# Fitting a minibinder to a bacterial Ig-like domain

The surface covered by the binder was a patch of beta strands and their bordering loops on a bacterial SbsA Ig-like domain-containing protein.

The target sequence: MRRVTVMLATLACGLIGAAARADEITLDAVPPVVVKTVPEAGAGDVEASLTEIKVTFSKDMEDASWSWVTLSKESYPKVDGKPKYLADKRTCALPVKLEAGKTYAVWVNSEKFGNFKDADGRSAVPYLLVFKTKK

The starting binder, three helices in 71 residues: QSDDSSSSSSSRRRKLQFLQSVEQIYRGFAKSNPDKKEKYQAAFEKMRKAARDDKATEADLMELFMEFLAI

The two are predicted to dock like this:
Amino acid sequence: MRRVTVMLATLACGLIGAAARADEITLDAVPPVVVKTVPEAGAGDVEASLTEIKVTFSKDMEDASWSWVTLSKESYPKVDGKPKYLADKRTCALPVKLEAGKTYAVWVNSEKFGNFKDADGRSAVPYLLVFKTKK
Amino acid sequence: QSDDSSSSSSSRRRKLQFLQSVEQIYRGFAKSNPDKKEKYQAAFEKMRKAARDDKATEADLMELFMEFLAI
């Protein structure tokens, strides 16, 4: 008996992949997406006294798994603690210290870093949060 | 063999999708900071031109976006 069985299993995986695409069109197969942020994207009058930025996803997320990613050093907020998910299992808060009159941009996942993910390991669609604080 | 037409079409689609997101940010910033409205508008127009110009790269668009953020 040769290793033919292993090669047949590989071919079966290819066929399963095609069938899985057709059968996997369910709401559970949809990756998480950002549905709300605090501050709202494009908010241009945010109070610098805000102590957390928050992202809310379309589905329950894996706890203690996140990718708050730098766009640029100049636009990244000073982090003031460990991120945490709220009790809803969908909202992650990042503690921050903000400066007045400043523009902030933060990736919620990126092409390289996708640790915002659901329980099945599906990474959230990358999202760029941009806001500006009051002077 | 790579499909250059397909690759260029993907790049244009990504640039235009990004431009839609930037437009929402630009409108919010201009509303909240009317003294800078003309600067935001000029920066957004540069990005719009770059998104529609097949000779402009995604990196070129990102550089213009960084200029917009610096306003």
């Amino acid at each position: 008996m040769r290793r033919v069985t292993v090669m047949l299993a590989t071919l079966a995986c290819g066929l399963i992949g095609a069938a899985a695409r057709a059968d996997e069109i369910t709401l559970d197969a949809v990756p998480p997406v950002v549905v709300k942020t605090v501050p709202e994207a494009g908010a241009g009058d945010v109070e610098a006294s805000l102590t957390e930025i928050k992202v809310t996803f379309s589905k329950d997320m894996e706890d203690a798994s996140w990718s708050w990613v730098t766009l640029s050093k100049e636009s990244y907020p000073k982090v003031d603690g460990k991120p945490k998910y709220l009790a809803d299992k969908r909202t992650c808060a990042l503690p921050v210290k903000l400066e007045a009159g400043k523009t902030y941009a933060v990736w919620v996942n990126s092409e390289k870093f996708g640790n915002f993910k659901d329980a099945d390991g599906r990474s959230a669609v990358p999202y760029l949060l941009v806001f500006k604080t009051k002077k | 063999q790579s499909d250059d037409s397909s690759s260029s079409s993907s790049s244009r689609r990504r640039k235009l999708q990004f431009l839609q997101s930037v437009e929402q940010i630009y409108r919010g910033f201009a509303k909240s900071n009317p003294d800078k409205k003309e600067k935001y508008q000029a920066a957004f127009e540069k990005m719009r031109k770059a998104a529609r110009d097949d000779k402009a790269t995604e990196a070129d668009l990102m550089e213009l976006f960084m200029e917009f953020l610096a306003i």

At the outset, binder helix 1 lay against the target's G42 to G44 loop and the strand around V130, while helix 3 met target L71, T103 and L128. Each mutant carried swaps chosen by a script and was compared with the parent, the best design up to that point. All structures and binding effects here were computed, and only experiments could confirm them.

## 1. Q24->R, M66->F, L69->M

In the starting binder, Q24 had no steady partner, M66 rested on target L71, and L69 met target T103. The swaps were predicted to stabilize the complex greatly, and this mutant became the parent.

R24 now lay against target Y127, and F66 covered target L71 and S72. M69 kept target T103, adding L71 and a backbone hydrogen bond to K132. Elsewhere, binder F18 settled on target W107 and L128, and binder R14 formed a salt bridge with target E111. Broader hydrophobic coverage probably helped, though no single swap could take the credit.

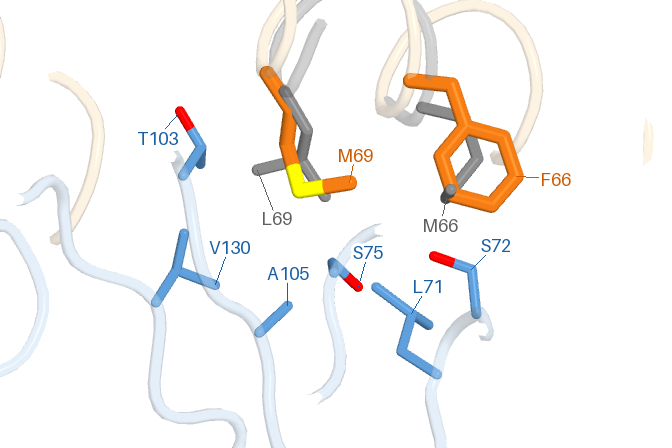
L69->M and M66->F beside target L71, S72 and T103, with old side chains gray, new ones orange and target residues blue. Only one of the repeated predictions is pictured each time, with dashes for its possible hydrogen bonds; the text follows the consensus of the predictions, so the two can differ.

## 2. Q41->D, A56->G

Neither Q41, in helix 2, nor A56, in a loop, held a steady target contact. Predicted stability was essentially unchanged, so the parent stayed. The new residues also sat off the interface, which probably explained the indifference.

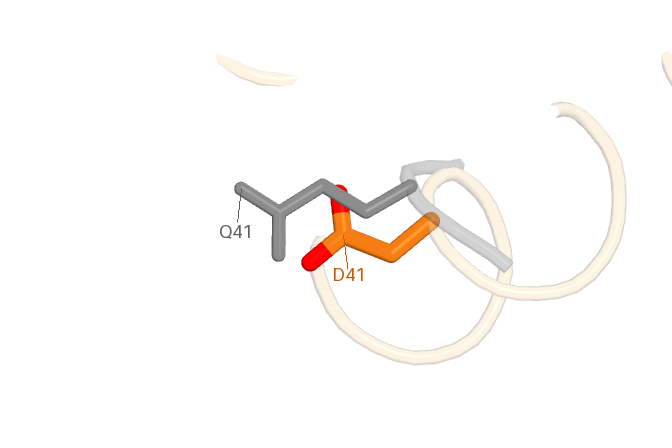
Q41->D, with no target residue close enough to draw.

## 3. F18->N, F65->A

F18 had leaned on target W107 and L128, and F65 on target L71 and L128. Replacing both was predicted to destabilize the complex severely. No reliable binding arrangement emerged, plausibly because a polar amide and a methyl group could not cover the greasy surface that the rings had buried.

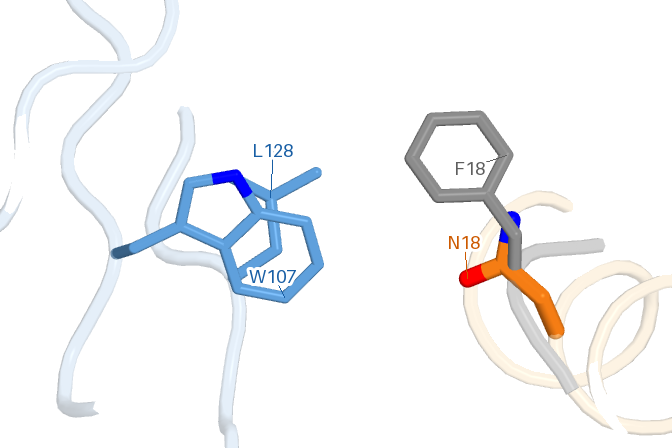
F18->N near target W107 and L128, overlaid on the parent's pose.

## 4. F29->H, N33->K, F66->Y

F29 nestled between the target's G42 loop and V130, F131 and K132. Binder N33 had no steady partner in this parent, and F66 covered target L71 and S72. A large destabilization was predicted, and the binder could not be placed with confidence. Making both rings more polar may have raised the cost of burying them.

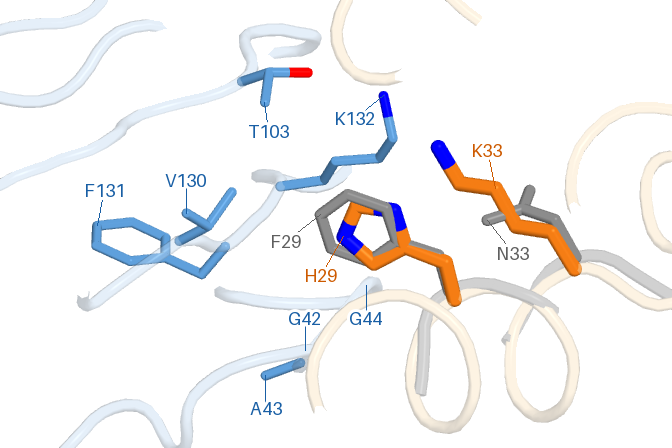
F29->H and N33->K on the parent's pose, near target G42, G44, V130 and K132.

## 5. S32->K, F65->L, F66->S

S32 hydrogen-bonded to the backbone of target G44, while F65 and F66 shared target L71. This combination was predicted to destabilize the complex sharply, leaving the new contacts uncertain. Stripping both rings from helix 3 was one likely cost, and losing serine's short hydrogen bond another.

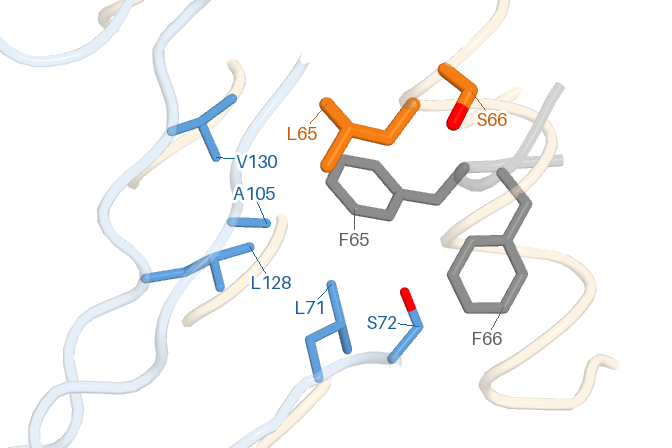
F65->L and F66->S beside target L71, S72 and L128.

## 6. S21->A, R24->Y, N33->L

S21 grazed target L128, R24 lay on target Y127, and N33 was unengaged. The swaps were predicted to destabilize the complex and were dropped.

L33 gained target G44 and K132, but Y24 left target Y127 and only brushed A41. Binder R14 lost its salt bridge, and F18 lost target W107. Gains at the loop apparently failed to repay losses along helix 1.

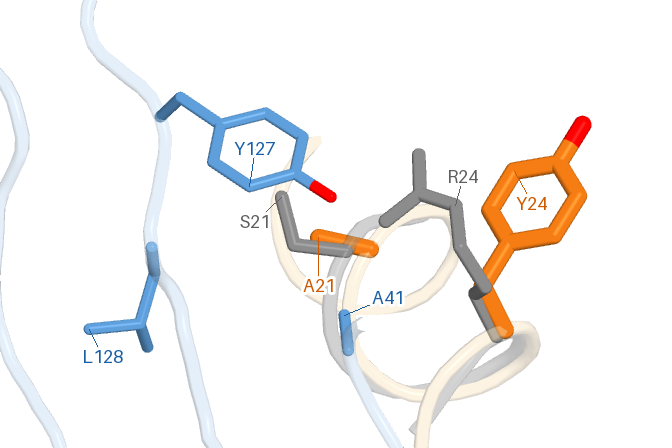
R24->Y and S21->A beside target A41, Y127 and L128.

## 7. F29->D, F65->S

F29 spanned target G42 and V130, and F65 bridged target L71 and L128. The prediction was a heavily destabilized complex with no dependable pose. Aspartate and serine favor water, so they probably made poor substitutes for buried rings.

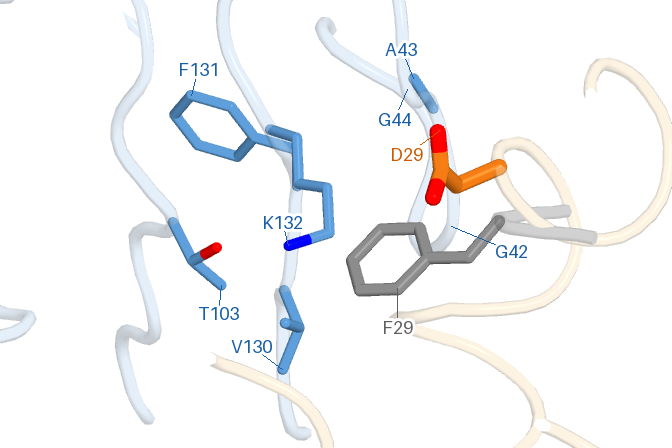
F29->D superimposed on the parent's pose, near target G42, V130 and K132.

## 8. S7->G, M69->L

S7 had no lasting target contact, whereas M69 reached target L71, T103 and K132. Together, the swaps were predicted to destabilize the complex.

The restored leucine held only target T103, and binder R14's salt bridge disappeared. Methionine's longer, flexible chain seemed the better fit, although glycine could also have loosened helix 1.

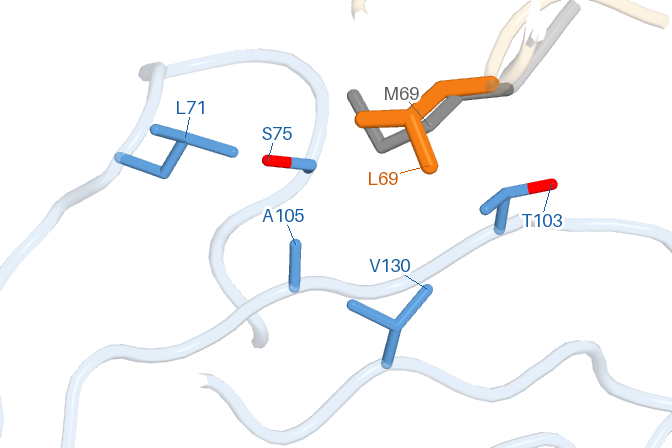
M69->L beside target L71, T103 and V130.

## 9. R24->Y, F29->D

R24 had rested on target Y127, and F29 between target G42 and V130. This pair was predicted to destabilize the complex greatly, and no convincing pose was found. Tyrosine at 24 had accompanied a milder setback in mutant 6, which suggested that the charge at 29 did more harm.

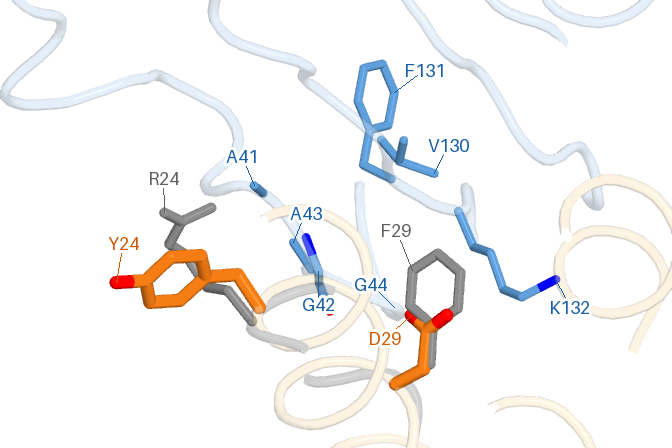
F29->D and R24->Y on the parent's pose, near target A41, G42 and V130.

## 10. S21->N, F29->H, F65->M

S21 skimmed target L128, F29 adjoined the target's G42 loop, and F65 covered target L71 and L128. Strong destabilization was predicted, with the binder's placement unresolved. Histidine kept a ring and methionine stayed hydrophobic, but such partial likenesses to phenylalanine were apparently insufficient in this combination.

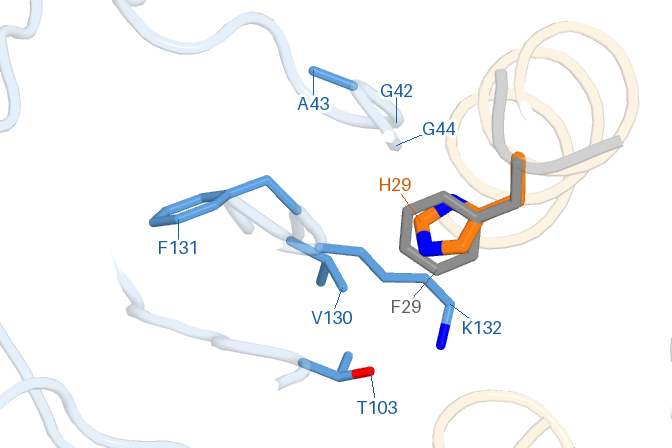
F29->H laid onto the parent's pose, near target G42, V130 and F131.

## 11. R24->K, I25->V, M62->P

R24 touched target Y127, I25 target G42 and V130, and M62 target L71. These swaps were predicted to destabilize the complex badly, and no contacts could be trusted. Proline lacks a backbone amide hydrogen and may have disrupted helix 3, while the smaller valine may have left a gap.

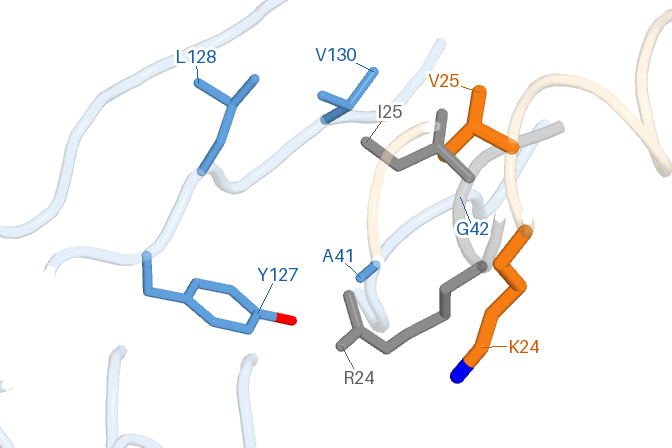
I25->V and R24->K beside target G42, Y127 and V130.

## 12. V22->A, R52->Y

V22 in helix 1 and R52 in helix 2 both lacked steady target contacts. The mutant was predicted to stabilize the complex and took over as parent.

Neither new residue engaged the target, yet binder F65 and M69 both reached target V130. Binder F29 lost target A43, and R14 lost its salt bridge, which therefore looked dispensable. The helices may have settled differently against each other.

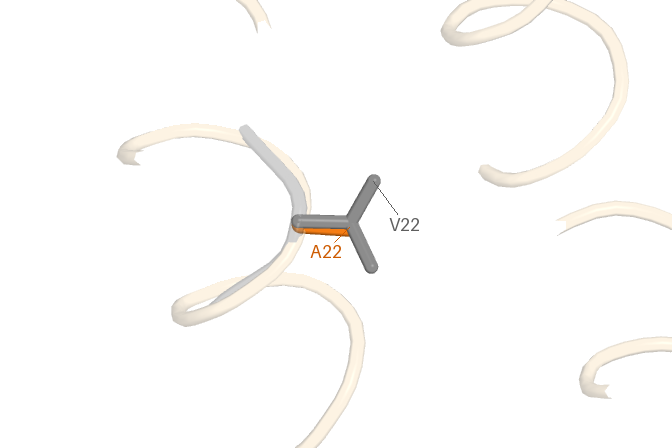
V22->A, with no target residue within drawing range.

## 13. E38->P, E67->K

These glutamates, in helices 2 and 3, had no regular target partners. Swapping them was predicted to stabilize the complex, and both changes were carried forward. The contacts did not change and offered no explanation, though altered charge or stiffening near the start of helix 2 was conceivable.

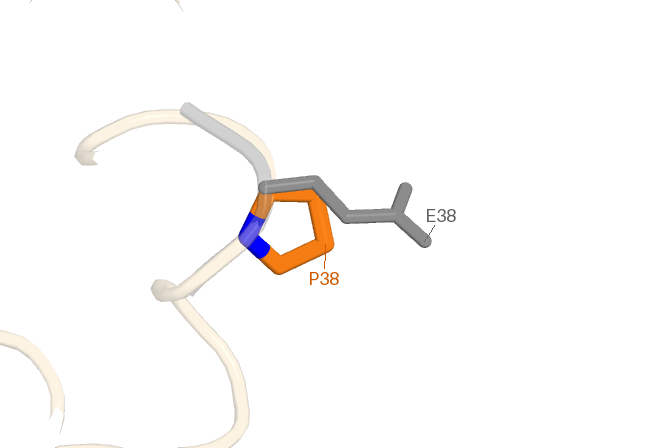
E38->P, with no target residue near enough to show.

## 14. D35->G, A50->V

D35 and A50 sat in helix 2, off the interface. The complex was predicted to be about as stable as before, and the parent was retained. The new residues stayed unengaged, and a firmer touch between binder S21 and target L128 brought no evident benefit.

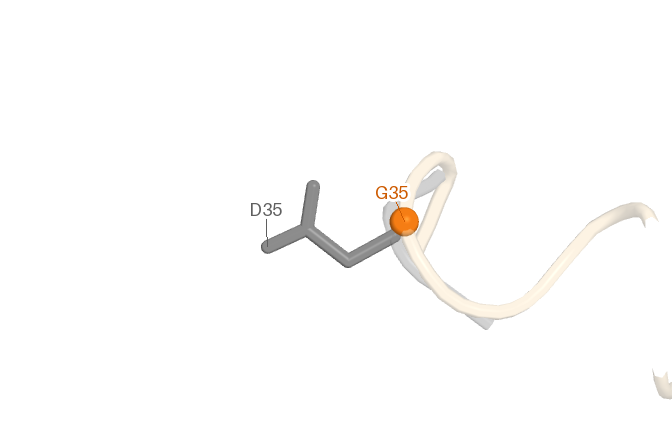
D35->G, with no target residue in close range.

## 15. Q17->M, I25->M, S32->M

Along helix 1, Q17 brushed target E111, I25 now pressed on target L128 and V130, and S32 bonded to target G44. The methionines were predicted to destabilize the complex drastically, leaving no credible pose. Their length may have crowded snug sites, and position 32 lost its hydrogen-bonding hydroxyl.

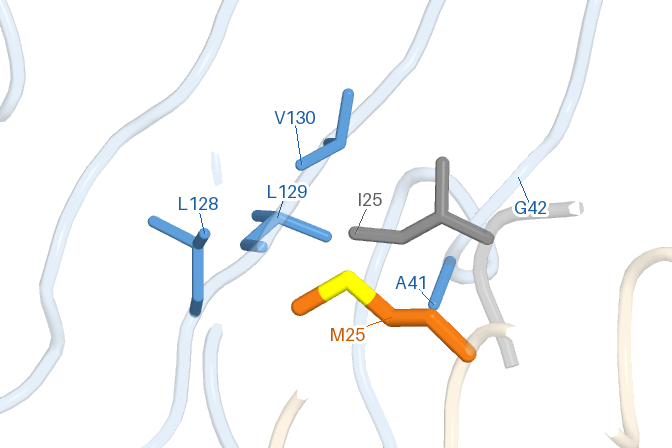
I25->M beside target G42, L128 and V130.

## 16. N33->D, K49->A

Neither loop residue N33 nor K49 in helix 2 consistently touched the target. The predicted effect was neutral, so the parent stood. Their replacements found no partners either, suggesting some tolerance for charge changes there.

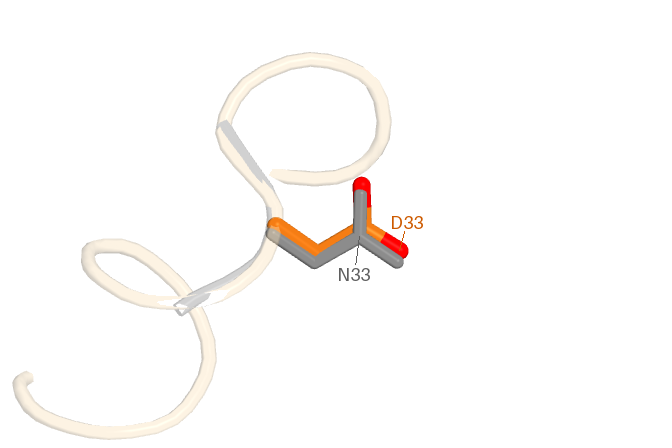
N33->D, with no target residue close enough to appear.

## 17. F29->V, F65->Y, F66->H

F29 lay on target G42, V130, F131 and K132, while F65 and F66 flanked target L71. Changing all three was predicted to destabilize the complex profoundly, and the pose became uncertain. Valine probably underfilled its site, while tyrosine and histidine may have brought polar atoms onto a nonpolar patch.

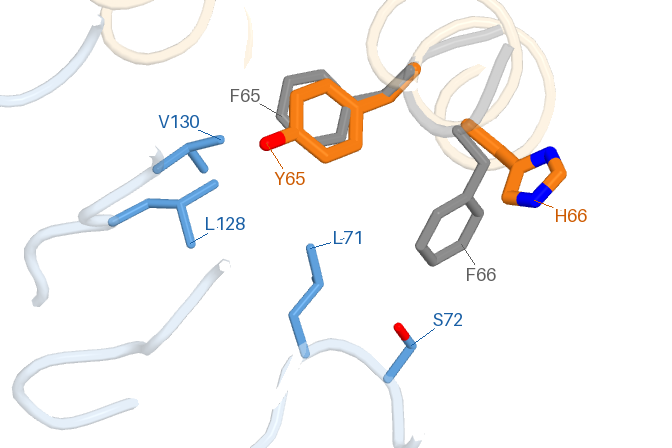
F65->Y and F66->H on the parent's pose, near target L71, S72, L128 and V130.

## What the target asked of a binder

The best design was mutant 13, predicted to form a far more stable complex than the starting binder. It carried V22->A, Q24->R, E38->P, R52->Y, M66->F, E67->K and L69->M.

Its sequence: QSDDSSSSSSSRRRKLQFLQSAERIYRGFAKSNPDKKPKYQAAFEKMRKAAYDDKATEADLMELFFKFMAI

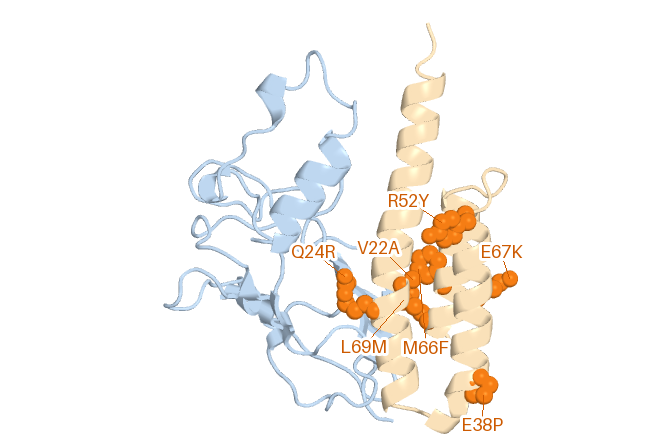
The final complex, with the target pale blue, the binder pale orange and side chains that differ from the start as orange spheres.

The predictions favored a broad hydrophobic face built from helices 1 and 3. On helix 1, that meant phenylalanine at 18 for target W107 and L128, isoleucine at 25 for target L128 and V130, and phenylalanine at 29 between the target's G42 loop and V130 strand. On helix 3, it meant phenylalanines at 65 and 66 and methionines at 62 and 69, gathered around target L71.

At the rim, the favored design had arginine at 24 against target Y127, a small hydrogen-bonding serine at 32 for target G44, and arginines at 13 and 14 by target E111. Swaps outside the interface could also improve the prediction.

The predictions argued against shrinking the phenylalanines or making them polar, especially at 29 and 65, and more tentatively against long side chains at 32 or proline within helix 3. Because swaps always came in groups, each of these preferences remained an inference.